# Design review: an antibody Fv against YojE

The binder covered a largely helical, glutamate-rich surface of YojE, a protein from Bacillaceae. All structures and binding outcomes described here were computed rather than measured.

Target sequence, possibly a single domain: MDYQHLLTEYRKLWNNRQLEESNLLNSEETLKEAIRRELLDENSHPRVRKGKYEKFYTASKRLLASSLKDSDKTSLLEIYVEIMENL

Starting Fv: VH: QVQLQQSGPRLVRPSQTLSLTCAISGDSDESQPPIYSWIRQSPSRGLEWLGRTNFKFPGSDDYAVSVKSRITVNPDTSRNQFTLQLNSVTPEDTALYYCARLLLRGRSFYYYFKYWGQGTLVTVSS VL: QSALTQPASVSGSPGQSITISCTGTSSDTDYINYVSWYQQHPDKAPKVLLYEVSKRPSGVSSRFSGSKSGNTASLTISGLQAEDQADYHCSSKAGLRTWVFGGGTKLTVL

Co-folded model of the target and the binder:
Amino acid sequence: MDYQHLLTEYRKLWNNRQLEESNLLNSEETLKEAIRRELLDENSHPRVRKGKYEKFYTASKRLLASSLKDSDKTSLLEIYVEIMENL
Amino acid sequence: QVQLQQSGPRLVRPSQTLSLTCAISGDSDESQPPIYSWIRQSPSRGLEWLGRTNFKFPGSDDYAVSVKSRITVNPDTSRNQFTLQLNSVTPEDTALYYCARLLLRGRSFYYYFKYWGQGTLVTVSS
Amino acid sequence: QSALTQPASVSGSPGQSITISCTGTSSDTDYINYVSWYQQHPDKAPKVLLYEVSKRPSGVSSRFSGSKSGNTASLTISGLQAEDQADYHCSSKAGLRTWVFGGGTKLTVL
């Protein structure tokens, strides 16, 4: 699993929007934290946050609609599933 | 301090289904995902991870490629236990079977098998 | 077949240090960070010694240390003692939710 590569591909799903980064986090930790925040809808106001299952559905559709390579889509989806199991 | 207690038959005939149960007791850390595995050991193959189950997501289990077509691991929340079913066994399935609890550490999900059952030696023979 | 290669046996004398290797394939370099080590005495279940290559759970002696280089992880046992005579297993991920074990190493303390 090349997390530096997958983090780059993940950013493309958001038009290369800058992720929240820390010099305390490596690429794997940065990617997994970003996916965790996405699935918990943490960038939305608490009163209107969507649930984790709706967010997973939306994330899956975004991934399927993207121009990423199929192998990268599969790798990212596996990480989404891993994060979901720990929410 | 989690305790895992195994039960099940020690002798199984070829072509039948091997079925084992692992009962879970003791305090569990609610911050840890409830993930449990079956692992077996034989002189020829050493330790082999067979599969896992997550009590939060029954039916979405993961299995080793070598047994994927024959294995089912089932959680039973009401009895706080989980089972192994291995279909169509052969003498190659003779092994010491363990259940184990997976513990999660860190933001990258570094897992290790913290708690192990006592082991059940299963012989597959006519 | 195991994707993790360990020597079948190693030996050492009391007080010495010994090292046991665990080598994955070159395609498994990212999974080497997930290596954990287990000690197994005869007729007992394995007991975890290290996870994440080098981290010790509470209660594990500091005589057990770990390192990695490339696709090889190493367990080092310093100050070898008679009770260290056991089988040693490495484990790592084979996928995000799947695991493999090495073939195991029998340590003999002479």

H: and L: mark the binder's heavy and light chains, each numbered sequentially, and residues without a prefix belong to YojE. Each mutant was made from and compared with the parent, the best design up to that point.

## 1. H:K56E and H:P58D

Introduced into CDR-H2, H:K56E and H:P58D lowered the predicted affinity. H:K56 had hydrogen-bonded to the backbone of L87, while H:P58 had no stable contact. The mutant could not be placed reliably, so repulsion between the added carboxylates and the acidic target remained an inference.

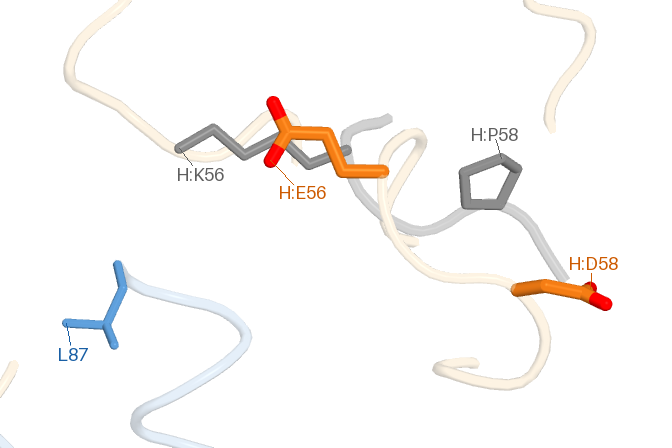
H:K56E and H:P58D near L87, with old side chains in gray, new ones in orange and the target in blue. Throughout, dashed lines are the polar contacts of just the one model drawn; the discussion ignores those that don't recur across predictions.

## 2. H:S60N and L:R97K

H:S60N with L:R97K was predicted to be unfavorable for binding. H:S60 in CDR-H2 had grazed E85, and L:R97 in CDR-L3 had formed a salt bridge with it. Lysine kept the charge but lacked arginine's reach and forked end, which may have mattered, although no dependable complex emerged to separate the two replacements.

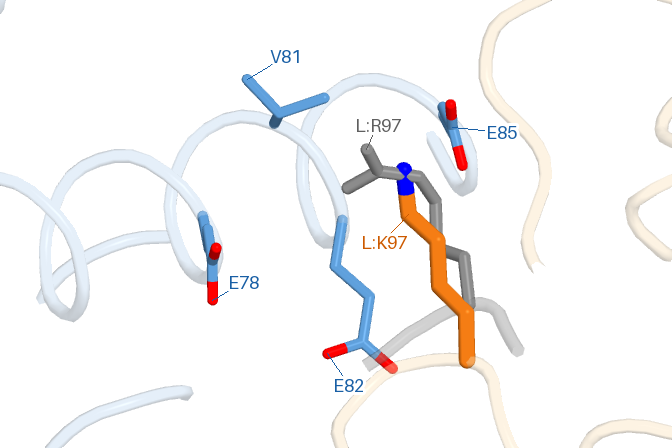
L:R97K beside E78, V81, E82 and E85.

## 3. L:Y34I

For L:Y34I in CDR-L1, the prediction was weaker binding than the parent's. The tyrosine had donated a hydrogen bond to E28, which an isoleucine side chain could not do. With the mutant's position uncertain, losing that bond could not be distinguished from introducing a branched, nonpolar group.

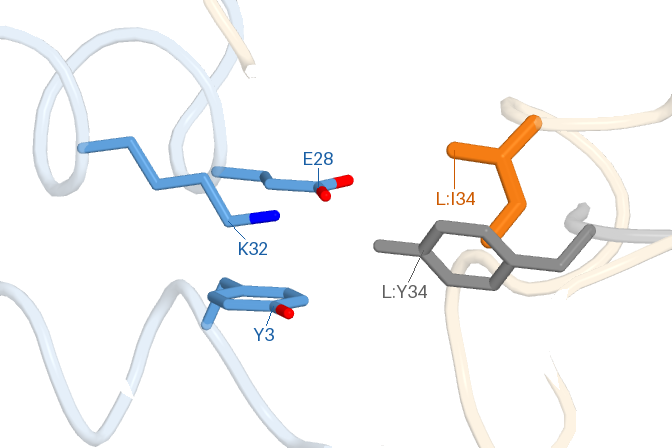
L:Y34I with Y3, E28 and K32.

## 4. L:Y31S and L:Y34S

Swapped into the parent, L:Y31S and L:Y34S boosted predicted binding, and both were carried forward. L:Y31 had made no lasting contact, and neither CDR-L1 serine did. The bond from L:Y34 to E28 disappeared, but H:Y110 in CDR-H3 now packed against E28 and hydrogen-bonded to it. The light-chain tyrosine was thus dispensable, and the small serines may have let the loops settle differently.

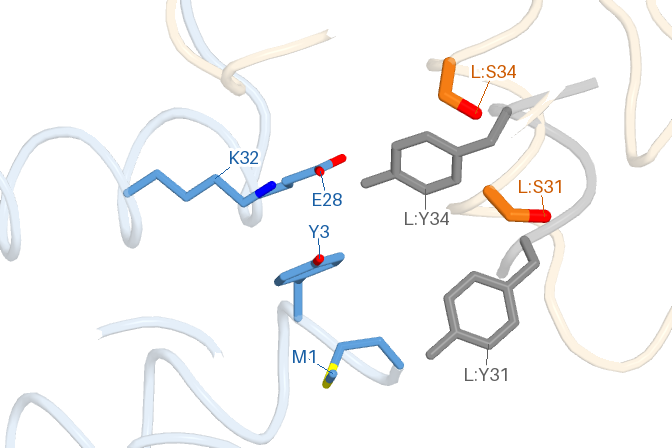
L:Y34S and L:Y31S with M1, Y3, E28 and K32.

## 5. H:L104H, H:F109W and L:K93D

The computed verdict on H:L104H, H:F109W and L:K93D was far weaker binding. In CDR-H3, H:L104 had rested on N86, and H:F109 on K32, I83 and N86. L:K93 in CDR-L3 had paired with E82 while lying near the like-charged K32. No credible complex was obtained; a bulkier ring or the reversed charge near E82 could have contributed.

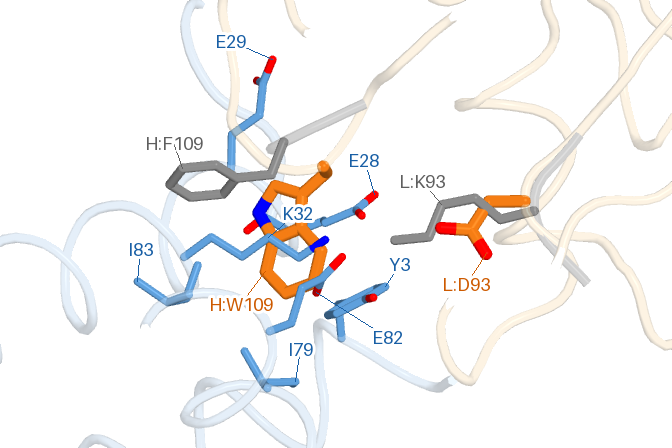
H:F109W and L:K93D on the parent's pose, near E28, K32, E82 and I83.

## 6. L:I32S

With L:I32S in CDR-L1, predicted affinity was roughly conserved, and the parent was retained. The isoleucine had no consistent partner and the serine only brushed E28. H:R107 stopped packing against E29, apparently at little net cost.

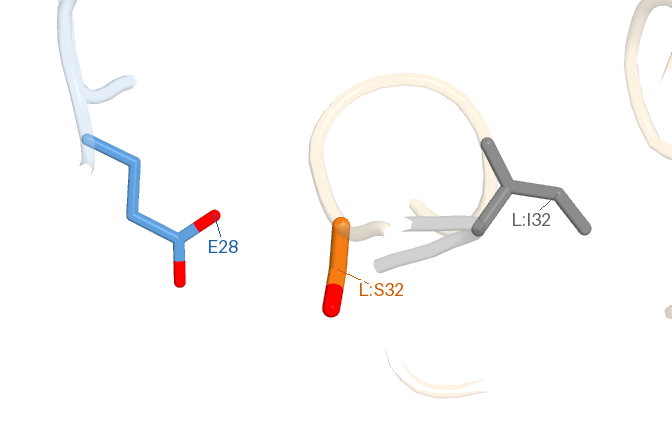
L:I32S beside E28.

## 7. H:L104Q and L:W99Y

H:L104Q with L:W99Y was predicted to be strongly favorable, and this mutant became the parent. Where leucine had merely packed against N86, glutamine's amide formed a hydrogen bond. Neither aromatic residue at L:99 in CDR-L3 engaged the target steadily.

Elsewhere, H:F109 gained packing with E82 and L:R97 a salt bridge to E78, while H:F57 left E85 and H:Y111 lost its bond to N86. The polar pairing looked helpful, but neither replacement could be credited alone.

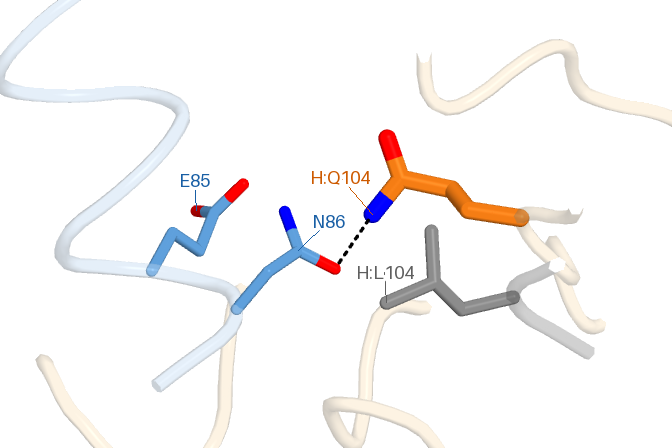
H:L104Q with E85 and N86.

## 8. H:I35K and H:Y110D

For H:I35K with H:Y110D, modelled binding fell below the parent's. In CDR-H1, the lysine kept isoleucine's packing against E85 and added salt bridges to E82 and E85. The aspartate, however, put a negative charge beside E28, which the tyrosine had only skimmed. H:F57 returned to E85, L:R97 switched from E78 to E85, and H:F109 left E82. Repulsion or this rearrangement may have outweighed the new bridges.

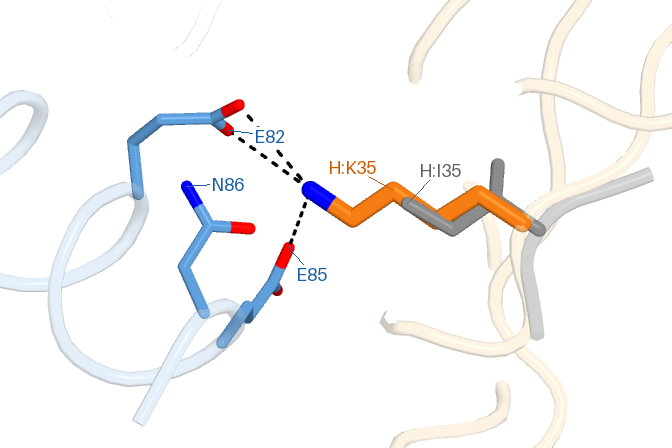
H:I35K with E82, E85 and N86.

## 9. H:R52H and L:D30L

Placed in the parent, H:R52H and L:D30L severely impaired predicted binding. H:R52 in CDR-H2 had formed a salt bridge with E85, and L:D30 in CDR-L1 had lain against Y3. Histidine, shorter and mostly neutral, was probably a poor substitute in that bridge, though the mutant's contacts were unresolved.

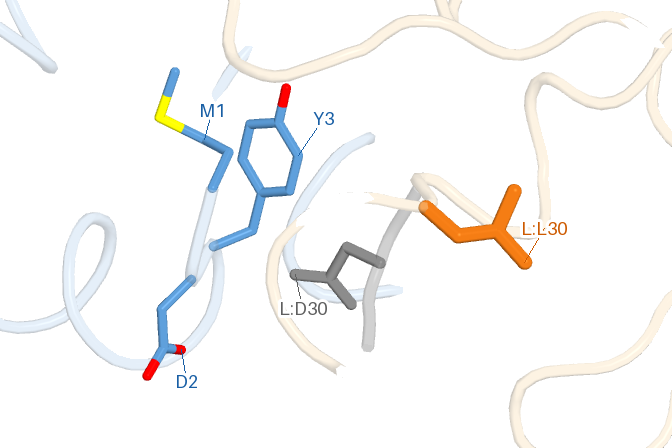
L:D30L on the parent's pose, with M1, D2 and Y3.

## 10. H:F55M, H:G106E and L:D30G

The verdict on H:F55M, H:G106E and L:D30G was improved predicted binding, and all three were kept. H:55 in CDR-H2 and H:106 in CDR-H3 had no persistent contact before or after. L:G30 gave up the aspartate's packing against Y3 and lightly touched N26 and E28.

The binder shifted: H:R52 moved its salt bridge from E85 to E82, H:I35 and H:N54 lost their packing and hydrogen bond with E85, and H:F57 packed there again. H:R107 came near the like-charged R36. The gain may have reflected this new seating as a whole.

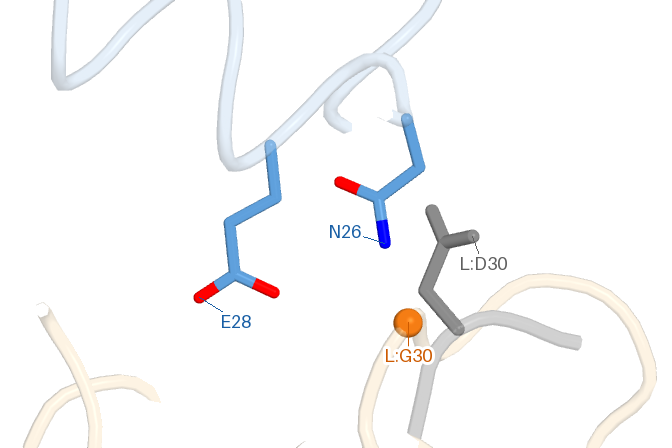
L:D30G near N26 and E28, with the earlier binder laid onto the mutant's pose.

## 11. H:N54Y, H:F57Y and H:Y110K

Introduced together, H:N54Y, H:F57Y and H:Y110K greatly compromised predicted affinity. In CDR-H2, H:N54 had just reached E85 and H:F57 had packed against it, while H:Y110 had both packed against and hydrogen-bonded to E29. Added positive charge was not enough on this acidic surface, and without a trustworthy pose the cause stayed open.

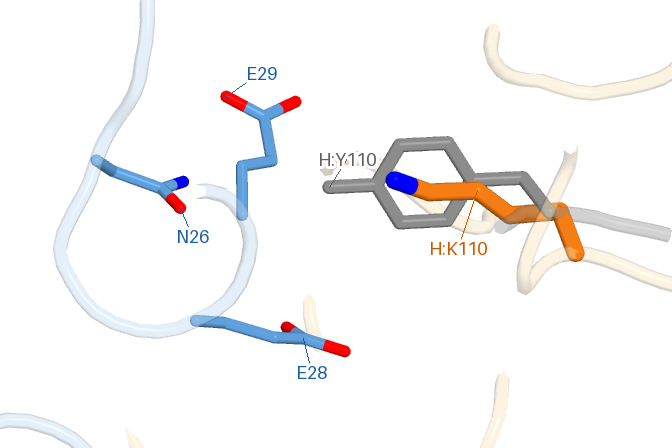
H:Y110K with N26, E28 and E29.

## 12. H:L103G

H:L103G in CDR-H3 was favorable for predicted binding and was carried forward. Neither residue held a steady target contact, yet H:Y111 gained a hydrogen bond to E82 and L:K93 gained packing with E28. The effect seemed indirect, perhaps because removing bulk or freeing the backbone let neighboring side chains fit better.

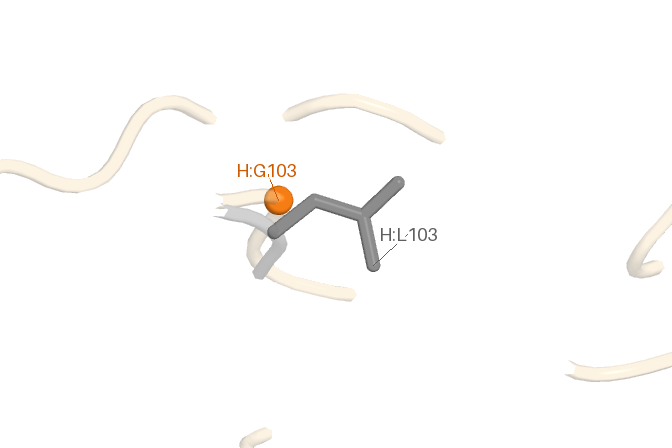
H:L103G, with no target residue near enough to draw.

## 13. H:Q104R, L:G30D and L:L96I

For H:Q104R, L:G30D and L:L96I, the prediction was much weaker binding. H:Q104 had by then only grazed N86, whereas the arginine bonded to its backbone. In CDR-L3, isoleucine kept leucine's packing against E78, I79 and E82 and added M1. The restored aspartate pressed against N26 and E28, bringing two acids together. That repulsion, or the lost links from H:R107 to E42 and H:Y111 to E82, may have cost more than the added contacts returned.

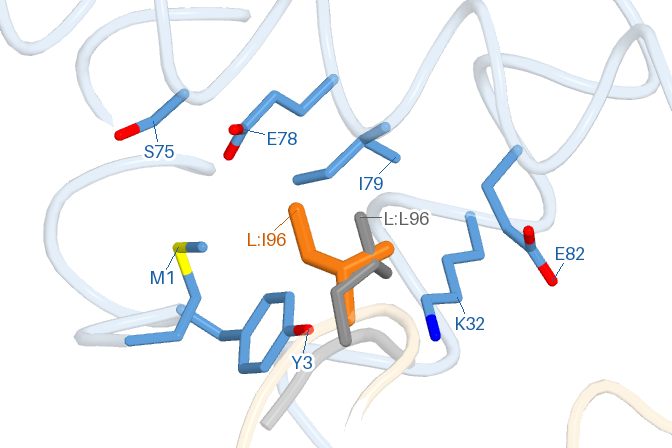
L:L96I with M1, E78, I79 and E82.

## 14. H:S60R, H:Y110Q and L:L96W

Swapped into the parent, H:S60R, H:Y110Q and L:L96W sharply reduced modelled binding. H:60 traded a hydrogen bond to E85 for a salt bridge to E78, and H:110 traded its hold on E29 for a hydrogen bond to E28. The tryptophan kept leucine's partners, reached M1 and hydrogen-bonded to E78.

The binder moved, possibly to accommodate the larger side chains. H:F109 left E33 for E82 and N86, and the salt bridges from H:R52 to E82 and H:R107 to E42 broke.

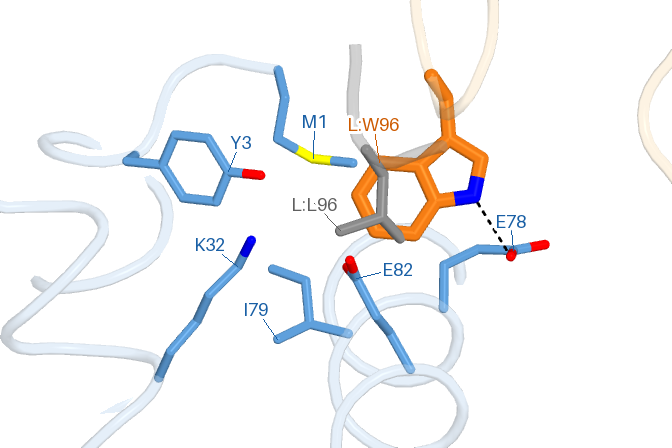
L:L96W with M1, E78, I79 and E82.

## 15. H:F57Y

The computed verdict on H:F57Y alone was steady binding, so the parent stood. Both rings packed against E85, and the hydroxyl brought no evident benefit. This suggested that the loss in mutant 11 had involved its other replacements.

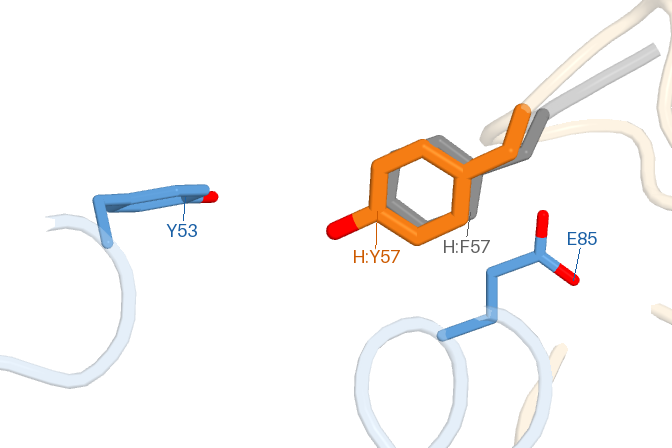
H:F57Y with Y53 and E85.

## 16. H:S108T and H:Y111F

Introduced into CDR-H3, H:S108T and H:Y111F lowered predicted affinity. Neither residue at H:108 had a stable partner. H:Y111 had hydrogen-bonded to E82 and N86, which phenylalanine only brushed, and L:K93 also lost its packing with E28. The missing hydroxyl was the likelier cause, though it was not tested alone.

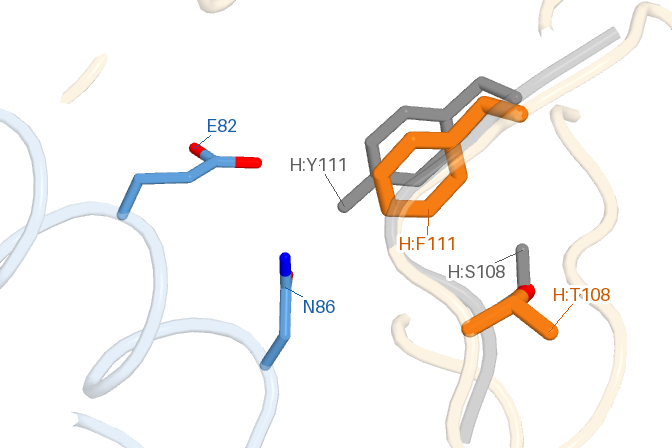
H:Y111F and H:S108T with E82 and N86.

## 17. H:F57N, H:Y111T and L:K93Y

H:F57N, H:Y111T and L:K93Y were predicted to be highly unfavorable together. They removed the ring lying on E85, the tyrosine bonded to E82 and N86, and the lysine that packed and formed a salt bridge with E28, close to K32. No reliable binding mode was found, plausibly because several supports went at once.

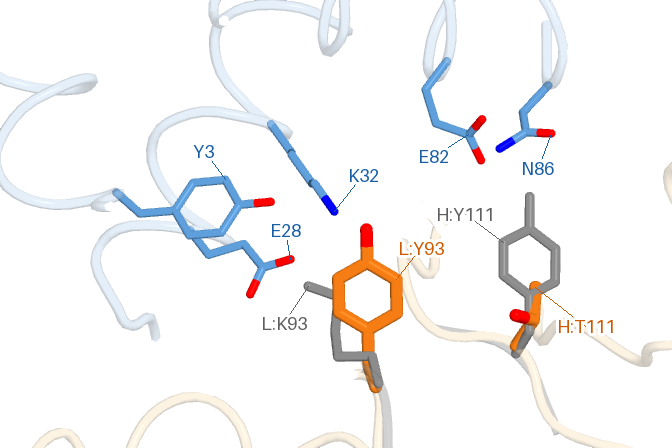
L:K93Y and H:Y111T on the parent's pose, with E28, K32, E82 and N86.

## The resulting design

Mutant 12 was the best overall, with far stronger predicted binding than the starting Fv and a confidently modelled interface. It carried H:F55M, H:L103G, H:L104Q, H:G106E, L:D30G, L:Y31S, L:Y34S and L:W99Y.

Final Fv: VH: QVQLQQSGPRLVRPSQTLSLTCAISGDSDESQPPIYSWIRQSPSRGLEWLGRTNMKFPGSDDYAVSVKSRITVNPDTSRNQFTLQLNSVTPEDTALYYCARLGQRERSFYYYFKYWGQGTLVTVSS VL: QSALTQPASVSGSPGQSITISCTGTSSDTGSINSVSWYQQHPDKAPKVLLYEVSKRPSGVSSRFSGSKSGNTASLTISGLQAEDQADYHCSSKAGLRTYVFGGGTKLTVL

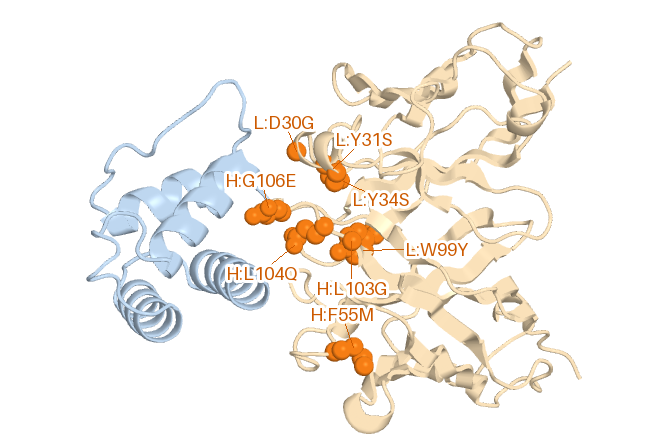
The final complex, with YojE in pale blue, the binder in pale orange and side chains differing from the start as orange spheres.

## What YojE asked of a binder

The predictions favored long, basic side chains placed against the glutamates: H:R52 at E82, L:R97 at E82 and E85, H:R107 at E33 and E42, and L:K93 at E28. Hydroxyls complemented them, with H:Y111 bonding to E82 and N86, H:Y110 to E29, and H:S60 to E85. Packing came from H:F109 across K32, E33, R36 and I83, from L:L96 around I79, and from H:57 on E85, where phenylalanine or tyrosine served.

Around these contacts, the predictions favored small residues, namely glycine at H:103 and glycine or serine at L:30, L:31 and L:34, along with glutamine at H:104. Only H:L103G showed its benefit in isolation.

They disfavored mutants that put an acid beside E28, stripped the hydroxyl from H:Y111, replaced established salt-bridging residues or enlarged H:F109 or L:L96, although each such lesson came from combined replacements. New salt bridges did not guarantee better predicted binding when existing contacts were lost alongside them.